Side-chain swaps in an antibody Fv against a Roadblock/LAMTOR2 domain-containing protein

The target is a Roadblock/LAMTOR2 domain-containing protein: MAQVTSIANEEIETLLSRLQTKQTVQSVLVLERQTGSIIRSSGSIASRSNEDLVTEYAGMVWNFLKSAEDLVNGMNEDDALKLLRVRTKMHELCIVPDPKFLLIVIHDTPQA

The starting Fv, numbered sequentially along each chain, is: VH: QITLKESGPTLVKPTQTLTLTCTFSGFSSSFLFVKLSWIRQPPGKALEWLASIGYKNRQGYNPSLKSRLTVTKDTSKNQVVLTMTNMDPVDTATYYCARELENAFDYWGQGTLVTVSS VL: DIQMTQSPSSLSTSVGDRVTITCRASQDISIYLAWYQQKPGKAPKLLIQQATKLQSGVASRFSGSGSGTDFTFTISSLQPEDVATYFCQQSDLRPFTFGQGTKLEIK

Backbone model:
Amino acid sequence: MAQVTSIANEEIETLLSRLQTKQTVQSVLVLERQTGSIIRSSGSIASRSNEDLVTEYAGMVWNFLKSAEDLVNGMNEDDALKLLRVRTKMHELCIVPDPKFLLIVIHDTPQA
Amino acid sequence: QITLKESGPTLVKPTQTLTLTCTFSGFSSSFLFVKLSWIRQPPGKALEWLASIGYKNRQGYNPSLKSRLTVTKDTSKNQVVLTMTNMDPVDTATYYCARELENAFDYWGQGTLVTVSS
Amino acid sequence: DIQMTQSPSSLSTSVGDRVTITCRASQDISIYLAWYQQKPGKAPKLLIQQATKLQSGVASRFSGSGSGTDFTFTISSLQPEDVATYFCQQSDLRPFTFGQGTKLEIK
Repeated sequence: MAQVTSIANEEIETLLSRLQTKQTVQSVLVLERQTGSIIRSSGSIASRSNEDLVTEYAGMVWNFLKSAEDLVNGMNEDDALKLLRVRTKMHELCIVPDPKFLLIVIHDTPQA
Repeated sequence: QITLKESGPTLVKPTQTLTLTCTFSGFSSSFLFVKLSWIRQPPGKALEWLASIGYKNRQGYNPSLKSRLTVTKDTSKNQVVLTMTNMDPVDTATYYCARELENAFDYWGQGTLVTVSS
Repeated sequence: DIQMTQSPSSLSTSVGDRVTITCRASQDISIYLAWYQQKPGKAPKLLIQQATKLQSGVASRFSGSGSGTDFTFTISSLQPEDVATYFCQQSDLRPFTFGQGTKLEIK
């Protein structure tokens, strides 16, 4: 666990650093793929006062992702979900699954 | 356009309960990271956060005042109501309603001065 | 509670001068700091959040910097309309707390 987490942490920290320099990125979440537990958070949602909201948000995204994966796998067992985008009036979610973690980027909705 | 307006009594006697209503428009109070907050400012002193209410009526209270505060939200009326019990002259302040977004207060009402005296 | 200490408490300077106001938090608050302007009899106006992010419609002469416990607010060239009280707010941990303010005047 610790050694695998250490390698993943390095990749995660690099990705977070690059994403946080973009002005349109509001927040980033990284979840552990197997449990949906939050590994890292950054941006506006990462303040200590937001822990309950972030946990609820991660849970909602987690449940939605499982449904989307079921759709993809249900249509073809050999397929895998690679990217999920949800554009709303207020922002856009970009959800990127990986074998070890789940990346969630919350950024400004273009033109919104 | 985003607007917020406080309404309620401007004079309250010690020990009475203050009830203030904030009527807002131009944004949804149902968005996960948007809250409506009550903040007060005693004359010549710093602002003090009192309470917030947000998504699914989740409430937050300043611990120093928690036993005296209740905040509720009526999404259908675009209203938030603050109740503060056992008012005392030290509670004399301007009371503001504000939109809390990403833990900062980006839109404020004009405020209402509440004086607590005999 | 996180204590926010501002310096100076008041400042008198000339149009065109660079103004610097500092805010110190009693514990690490990362980047979660906001700056407000308040004119007499008016509600506060949010200028900057998350230490450096300028709000829409706010003049570019205003800026913020810092992280951790020490934060700085700067007006690059003071204008007559900038006469106001300025204060910080930590936005990291509830209860959110505010600095006591810096009253800015023109000589």

All structures and outcomes here come from computation, and no affinity has been measured.

The VL Y32N variant shows reduced predicted binding relative to the start. VL Tyr32, in CDR-L1, hydrogen bonds to the backbone of target Gly43 and lies against target Ala46 and Ser47. Asparagine is probably too short to do both jobs, though the variant cannot be placed reliably on the target.

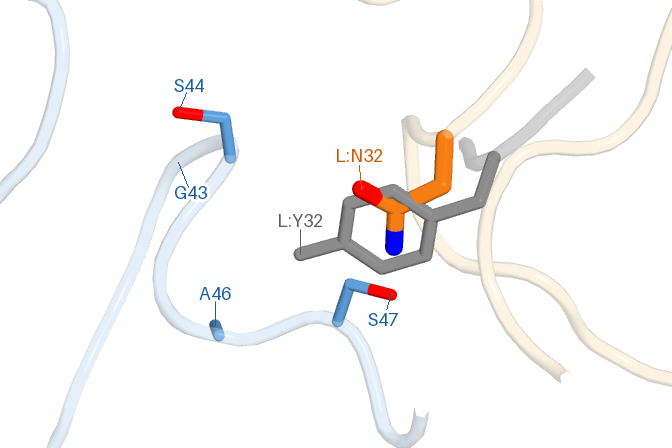
VL Y32N, with the old side chain gray, the new one orange, and target Gly43, Ser44, Ala46 and Ser47 blue. Here and below, any dashes link polar atoms that lie close in one sampled model; a bond that most other predictions lack is treated as absent in the text.

After VH L32H, modelled binding deteriorates. VH Leu32, in CDR-H1, rests against target Tyr57. The histidine variant has no dependable model, but a polar ring plausibly suits this hydrophobic contact less well than an aliphatic side chain.

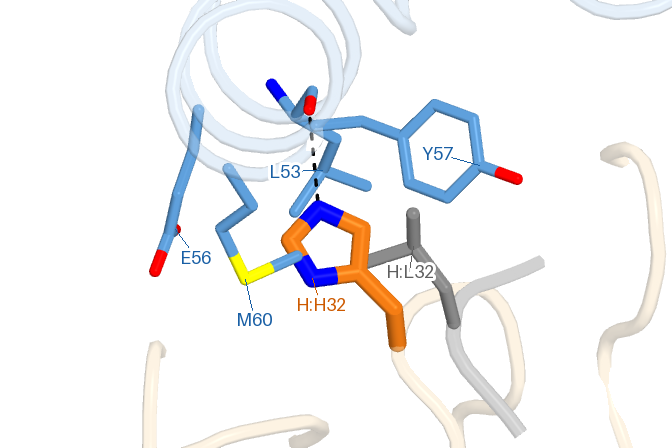
VH L32H beside target Leu53, Glu56, Tyr57 and Met60.

Pairing VH K56M with VH N103D is predicted to weaken binding greatly. VH Lys56, in CDR-H2, forms a salt bridge with target Glu56, and VH Asn103, in CDR-H3, hydrogen bonds to target Ser47. Methionine removes the positive charge, while aspartate trades a hydrogen bond donor for a negative charge. The new arrangement is uncertain, and either swap could be responsible.

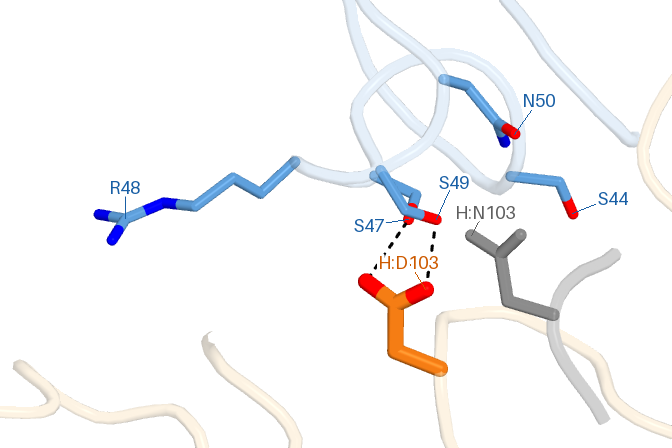
VH N103D near target Ser44, Ser47, Arg48, Ser49 and Asn50.

With VH E102Q and VL D92Y in place, the binder is expected to fall far below the running best. VH Glu102 touches target Ser44. VL Asp92, in CDR-L3, forms a salt bridge with target Arg48 and backbone hydrogen bonds with both Arg48 and Ser49. Tyrosine cannot keep that charge pairing, a plausible cost, but the swaps come together and yield no trustworthy structure.

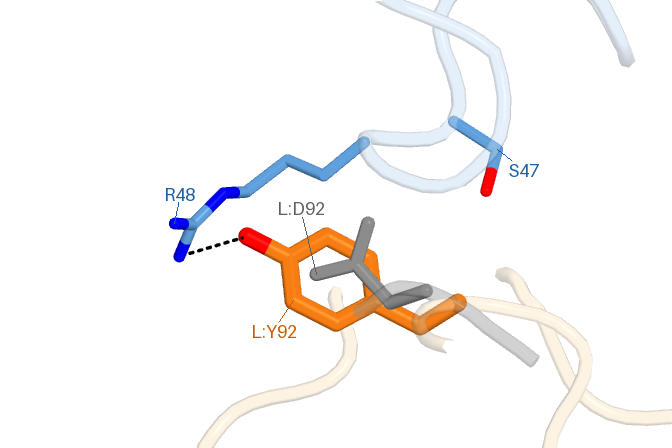
VL D92Y beside target Ser47 and Arg48.

With VH F33M and VH K56Y, affinity is predicted to decrease. VH Phe33 sits against target Ile45 and Leu53, and flexible methionine may fill that space less well than a rigid ring. Tyrosine at VH 56 also gives up the charge that pairs with target Glu56. The new contacts are unresolved, so both explanations remain inferences.

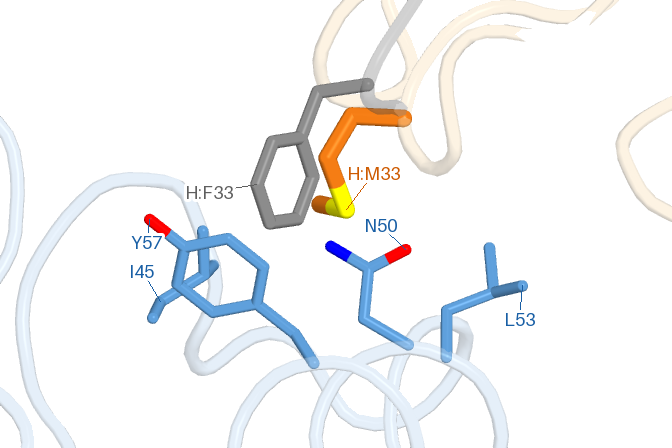
VH F33M among target Ile45, Asn50, Leu53 and Tyr57.

For mutant VH F31Y, computed binding is enhanced. VH Phe31, in CDR-H1, leans on target His91, whereas the tyrosine, which adds only a hydroxyl, holds no consistent target contact in this model. The contacts do not explain the gain. This design replaces the start as the running best.

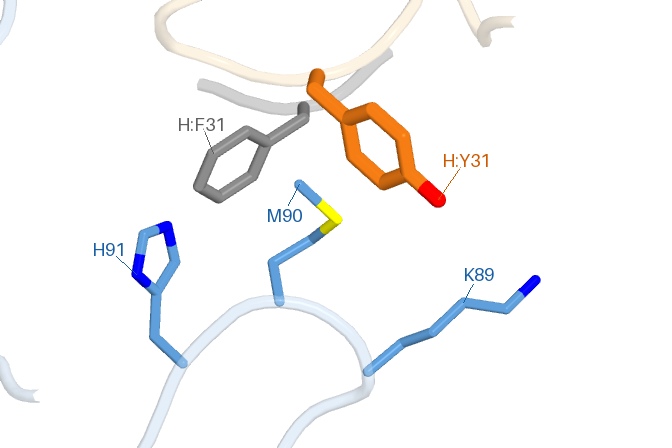
VH F31Y near target Lys89, Met90 and His91.

The variant with VH Y31F and VH K56Y shows reduced predicted binding. The first swap undoes the preceding gain, and the second removes the lysine that bridges to target Glu56. No reliable bound structure emerges. Since the reversion alone could account for a drop, this design says little about the lysine itself.

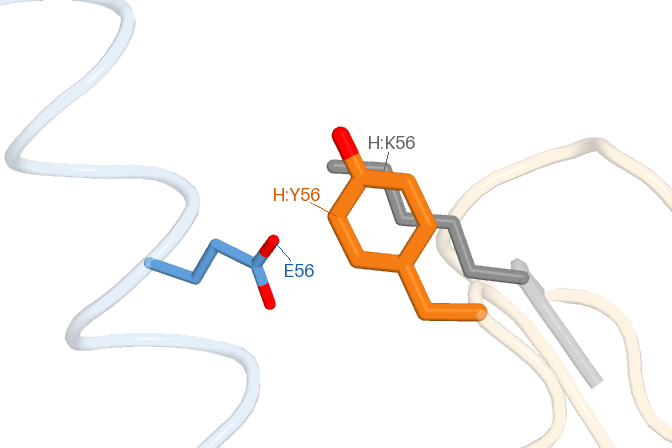
VH K56Y opposite target Glu56.

After VL D28N and VL D92L, modelled binding deteriorates sharply. Both aspartates engage target Arg48, VL Asp28 through a backbone hydrogen bond and VL Asp92 through hydrogen bonds and a salt bridge. The variant's placement is unclear. Losing negative charge near the arginine is a likely cause, consistent with the design containing VL D92Y, though neither design isolates that position.

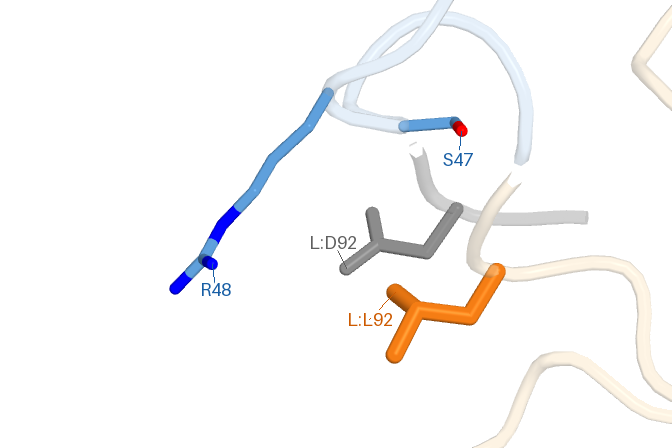
VL D92L beside target Ser47 and Arg48.

Introducing VL Y32P is predicted to weaken binding. Proline has neither a hydroxyl for the backbone of target Gly43 nor an aromatic face for Ala46 and Ser47, and it may distort the loop. Its position cannot be modelled with confidence, but together with the asparagine result it suggests that this site needs tyrosine's reach.

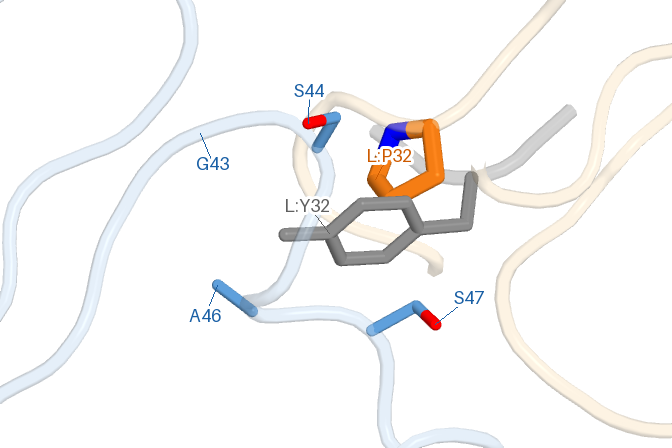
VL Y32P with target Gly43, Ser44, Ala46 and Ser47.

With VH E102R in place, the binder is expected to roughly match the running best. VH Glu102, in CDR-H3, touches target Ser44 and hydrogen bonds to it. Arginine lies along target Ser44 and Ile45 and bonds to target Gln26 instead, while VH Asn103 gains a hydrogen bond to target Asn50. A long polar side chain of either charge seems acceptable. The swap is not carried forward.

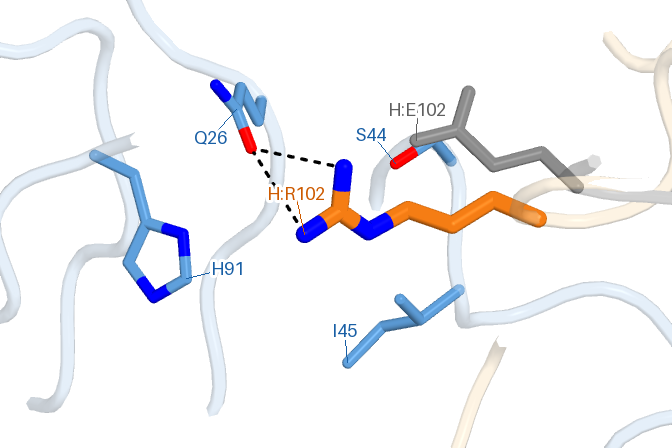
VH E102R among target Gln26, Ser44, Ile45 and His91.

With VH R58K and VL Q27W, affinity is predicted to fall. Lysine at VH 58, in CDR-H2, preserves the arginine's salt bridge with target Glu56. VL Gln27 hydrogen bonds to target Arg48, whereas tryptophan finds no lasting contact. That lost bond is the visible cost, although the lysine may also contribute.

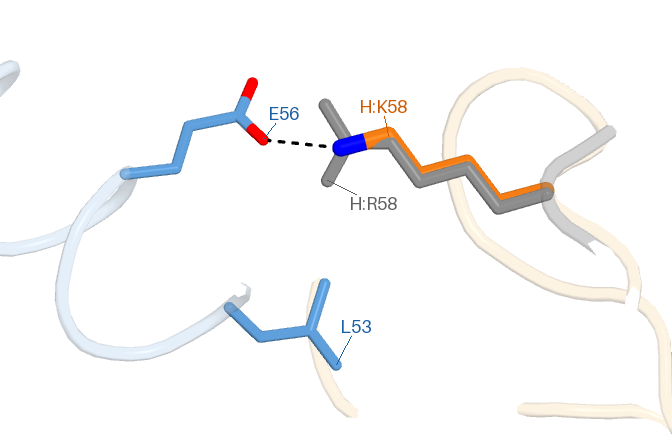
VH R58K beside target Leu53 and Glu56.

For the double mutant VH L32I and VL R94W, computed binding is enhanced. Isoleucine keeps the leucine's hydrophobic contacts with target Leu53 and Tyr57. In CDR-L3, VL Arg94 only grazes target Ser49, while the broad tryptophan ring settles against it. Elsewhere, VH Lys35 gains a hydrogen bond to target Asn50, and VH Tyr55 and VH Arg58 close onto target Leu53. The pair may seat the Fv more snugly, but neither swap can take sole credit. Both join the running best.

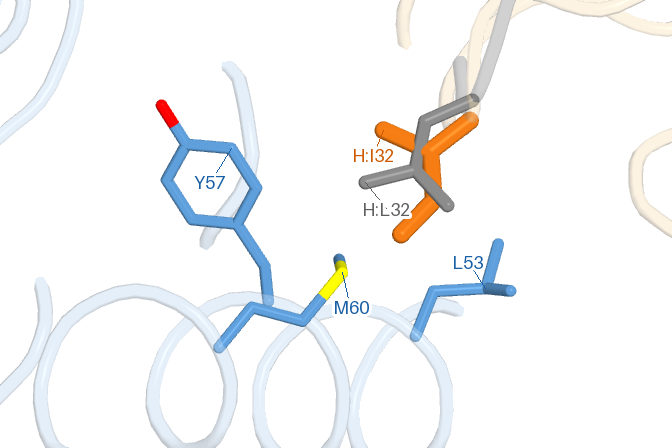
VH L32I with target Leu53, Tyr57 and Met60.

The VL F96L variant shows improved predicted binding. VL Phe96, in CDR-L3, just brushes target Ser49, and leucine has no stable target contact, but VL Tyr32 gains a hydrogen bond to the backbone of target Ala46. The benefit may be indirect, with the smaller side chain letting nearby loops settle. The running best takes on this swap.

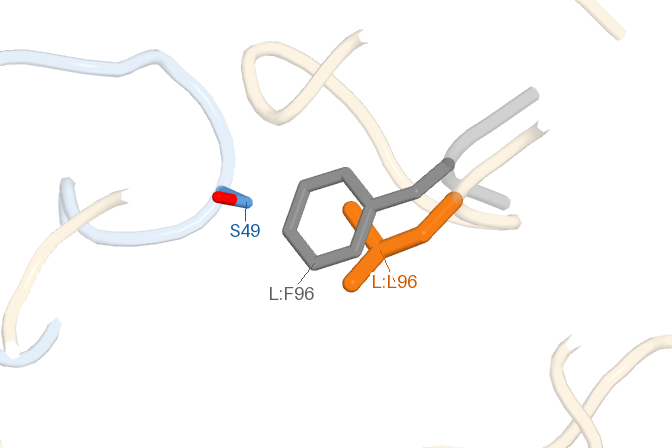
VL F96L near target Ser49.

After VL L93D, modelled binding remains comparable. Both leucine and aspartate at this CDR-L3 position lie against target Arg48. An acid beside arginine looks attractive, yet no new salt bridge appears. VL Gln27 and VL Asp28 also lose their hydrogen bonds to that arginine, and VL Asp92 loses a backbone bond to target Ser49. These losses may cancel any electrostatic gain, and leucine stays.

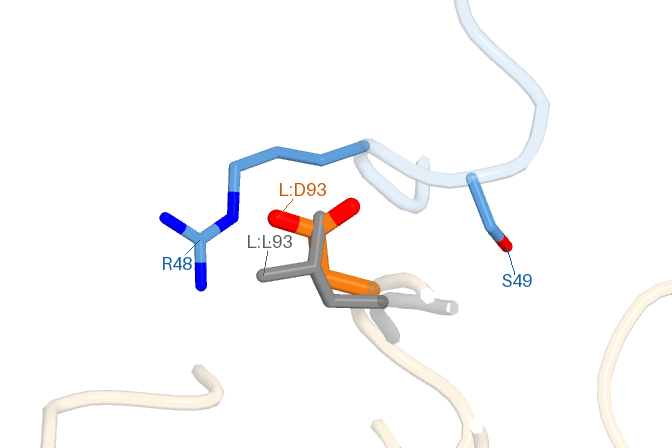
VL L93D beside target Arg48 and Ser49.

Combining VH Y55E with VH R58Y is predicted to weaken binding. VH Tyr55, in CDR-H2, covers target Leu53 and Glu56, whereas glutamate makes no persistent contact. Tyrosine at VH 58 still meets target Leu53 but forfeits the salt bridge with Glu56. The loop loses packing and becomes more negative opposite an acidic residue, and both changes probably matter.

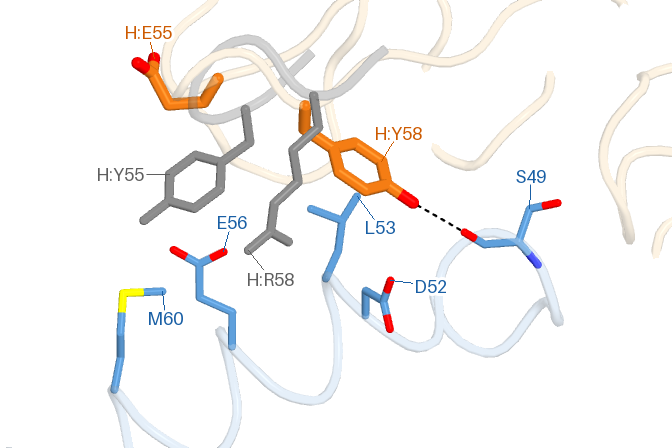
VH Y55E and VH R58Y with target Ser49, Asp52, Leu53, Glu56 and Met60.

With VH Y55L in place, the binder is expected to underperform the running best by a wide margin. Leucine fails to hold the tyrosine's contacts with target Leu53 and Glu56, and VL Asp92 loses a backbone hydrogen bond to target Ser49. Since glutamate also loses touch here, the ring's size and shape seem to count for more than hydrophobicity alone. The contacts do not clearly explain why this drop exceeds that of the preceding pair.

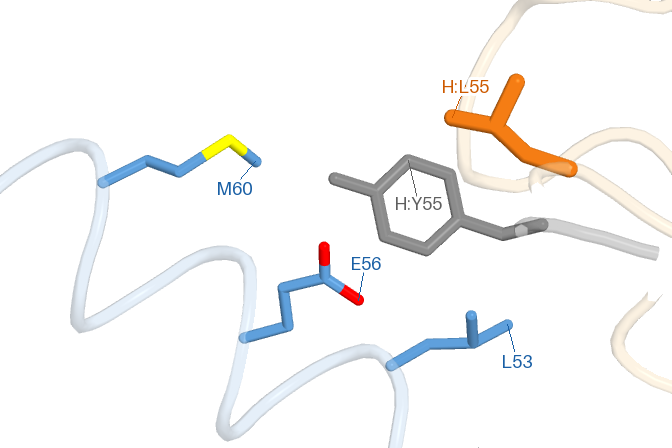
VH Y55L beside target Leu53, Glu56 and Met60.

With VL D28I, affinity is predicted to decrease. The backbone hydrogen bond from this CDR-L1 position to target Arg48 survives, so direct contacts do not account for the result. The aspartate may attract the arginine from a distance, or simply suit the surrounding water better than isoleucine does.

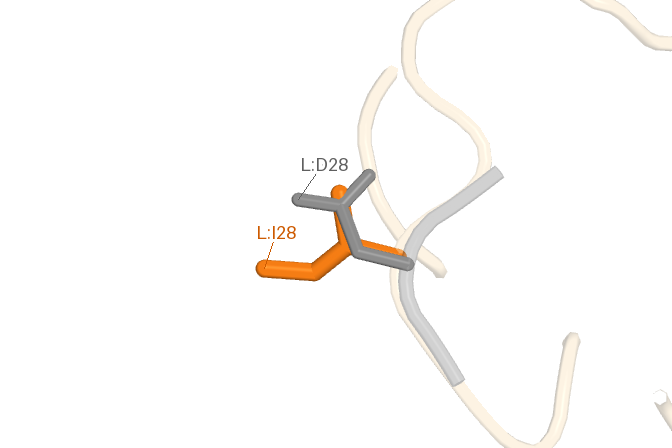
VL D28I, with no target residue close enough to be drawn.

For mutant VH K35L, computed binding is diminished. VH Lys35, in CDR-H1, donates a hydrogen bond to target Asn50, while the shorter, nonpolar leucine does not stay in touch with the target. VH Arg58 picks up packing and a salt bridge with target Asp52, but these apparently fail to make up the loss.

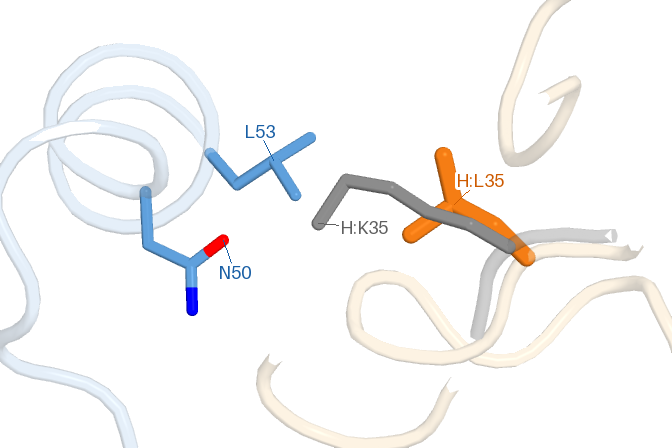
VH K35L near target Asn50 and Leu53.

The overall best design carries VH F31Y, VH L32I, VL R94W and VL F96L. It is predicted to bind far better than the start, and its interface is modelled with moderate confidence.

Its sequence is: VH: QITLKESGPTLVKPTQTLTLTCTFSGFSSSYIFVKLSWIRQPPGKALEWLASIGYKNRQGYNPSLKSRLTVTKDTSKNQVVLTMTNMDPVDTATYYCARELENAFDYWGQGTLVTVSS VL: DIQMTQSPSSLSTSVGDRVTITCRASQDISIYLAWYQQKPGKAPKLLIQQATKLQSGVASRFSGSGSGTDFTFTISSLQPEDVATYFCQQSDLWPLTFGQGTKLEIK

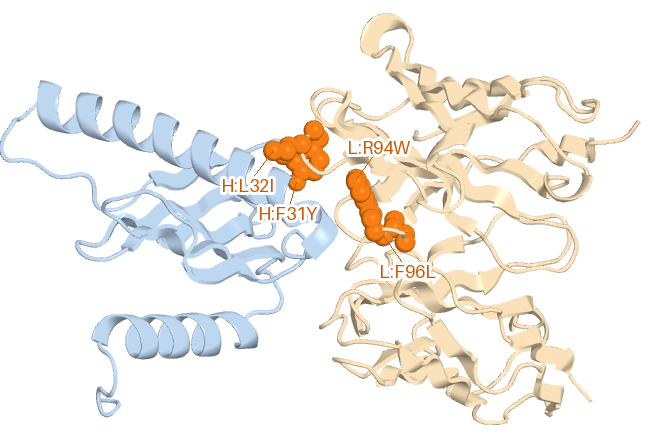
The whole final complex, with the target pale blue, the binder pale orange, and side chains that differ from the start as orange spheres.

The predictions favor a binder that covers the target helix bearing Leu53, Glu56 and Tyr57 with hydrophobic side chains flanked by positive charge. Isoleucine at VH 32 and aromatic rings at VH 33 and VH 55 provide the packing. VH Lys56 and VH Arg58 pair with target Glu56, and VH Lys35 supplies a long hydrogen bond donor for target Asn50.

Along the target stretch from Gly43 to Ser49, they favor more polar chemistry: tyrosine at VL 32 to reach the backbone, and VL Gln27, Asp28 and Asp92 around target Arg48. Tryptophan at VL 94, against target Ser49, is favored in company with VH Ile32. Leucine is preferred at VL 96 and tyrosine at VH 31, which does touch target His91 in the final model. VH 102 tolerates arginine and VL 93 tolerates aspartate, without clear gain.

The predictions argue against shrinking the tyrosines at VL 32 and VH 55, placing histidine at VH 32, or making VH 35 or VL 28 hydrophobic. On the less direct evidence of paired swaps, they also favor leaving the salt bridges to target Arg48 and Glu56 intact.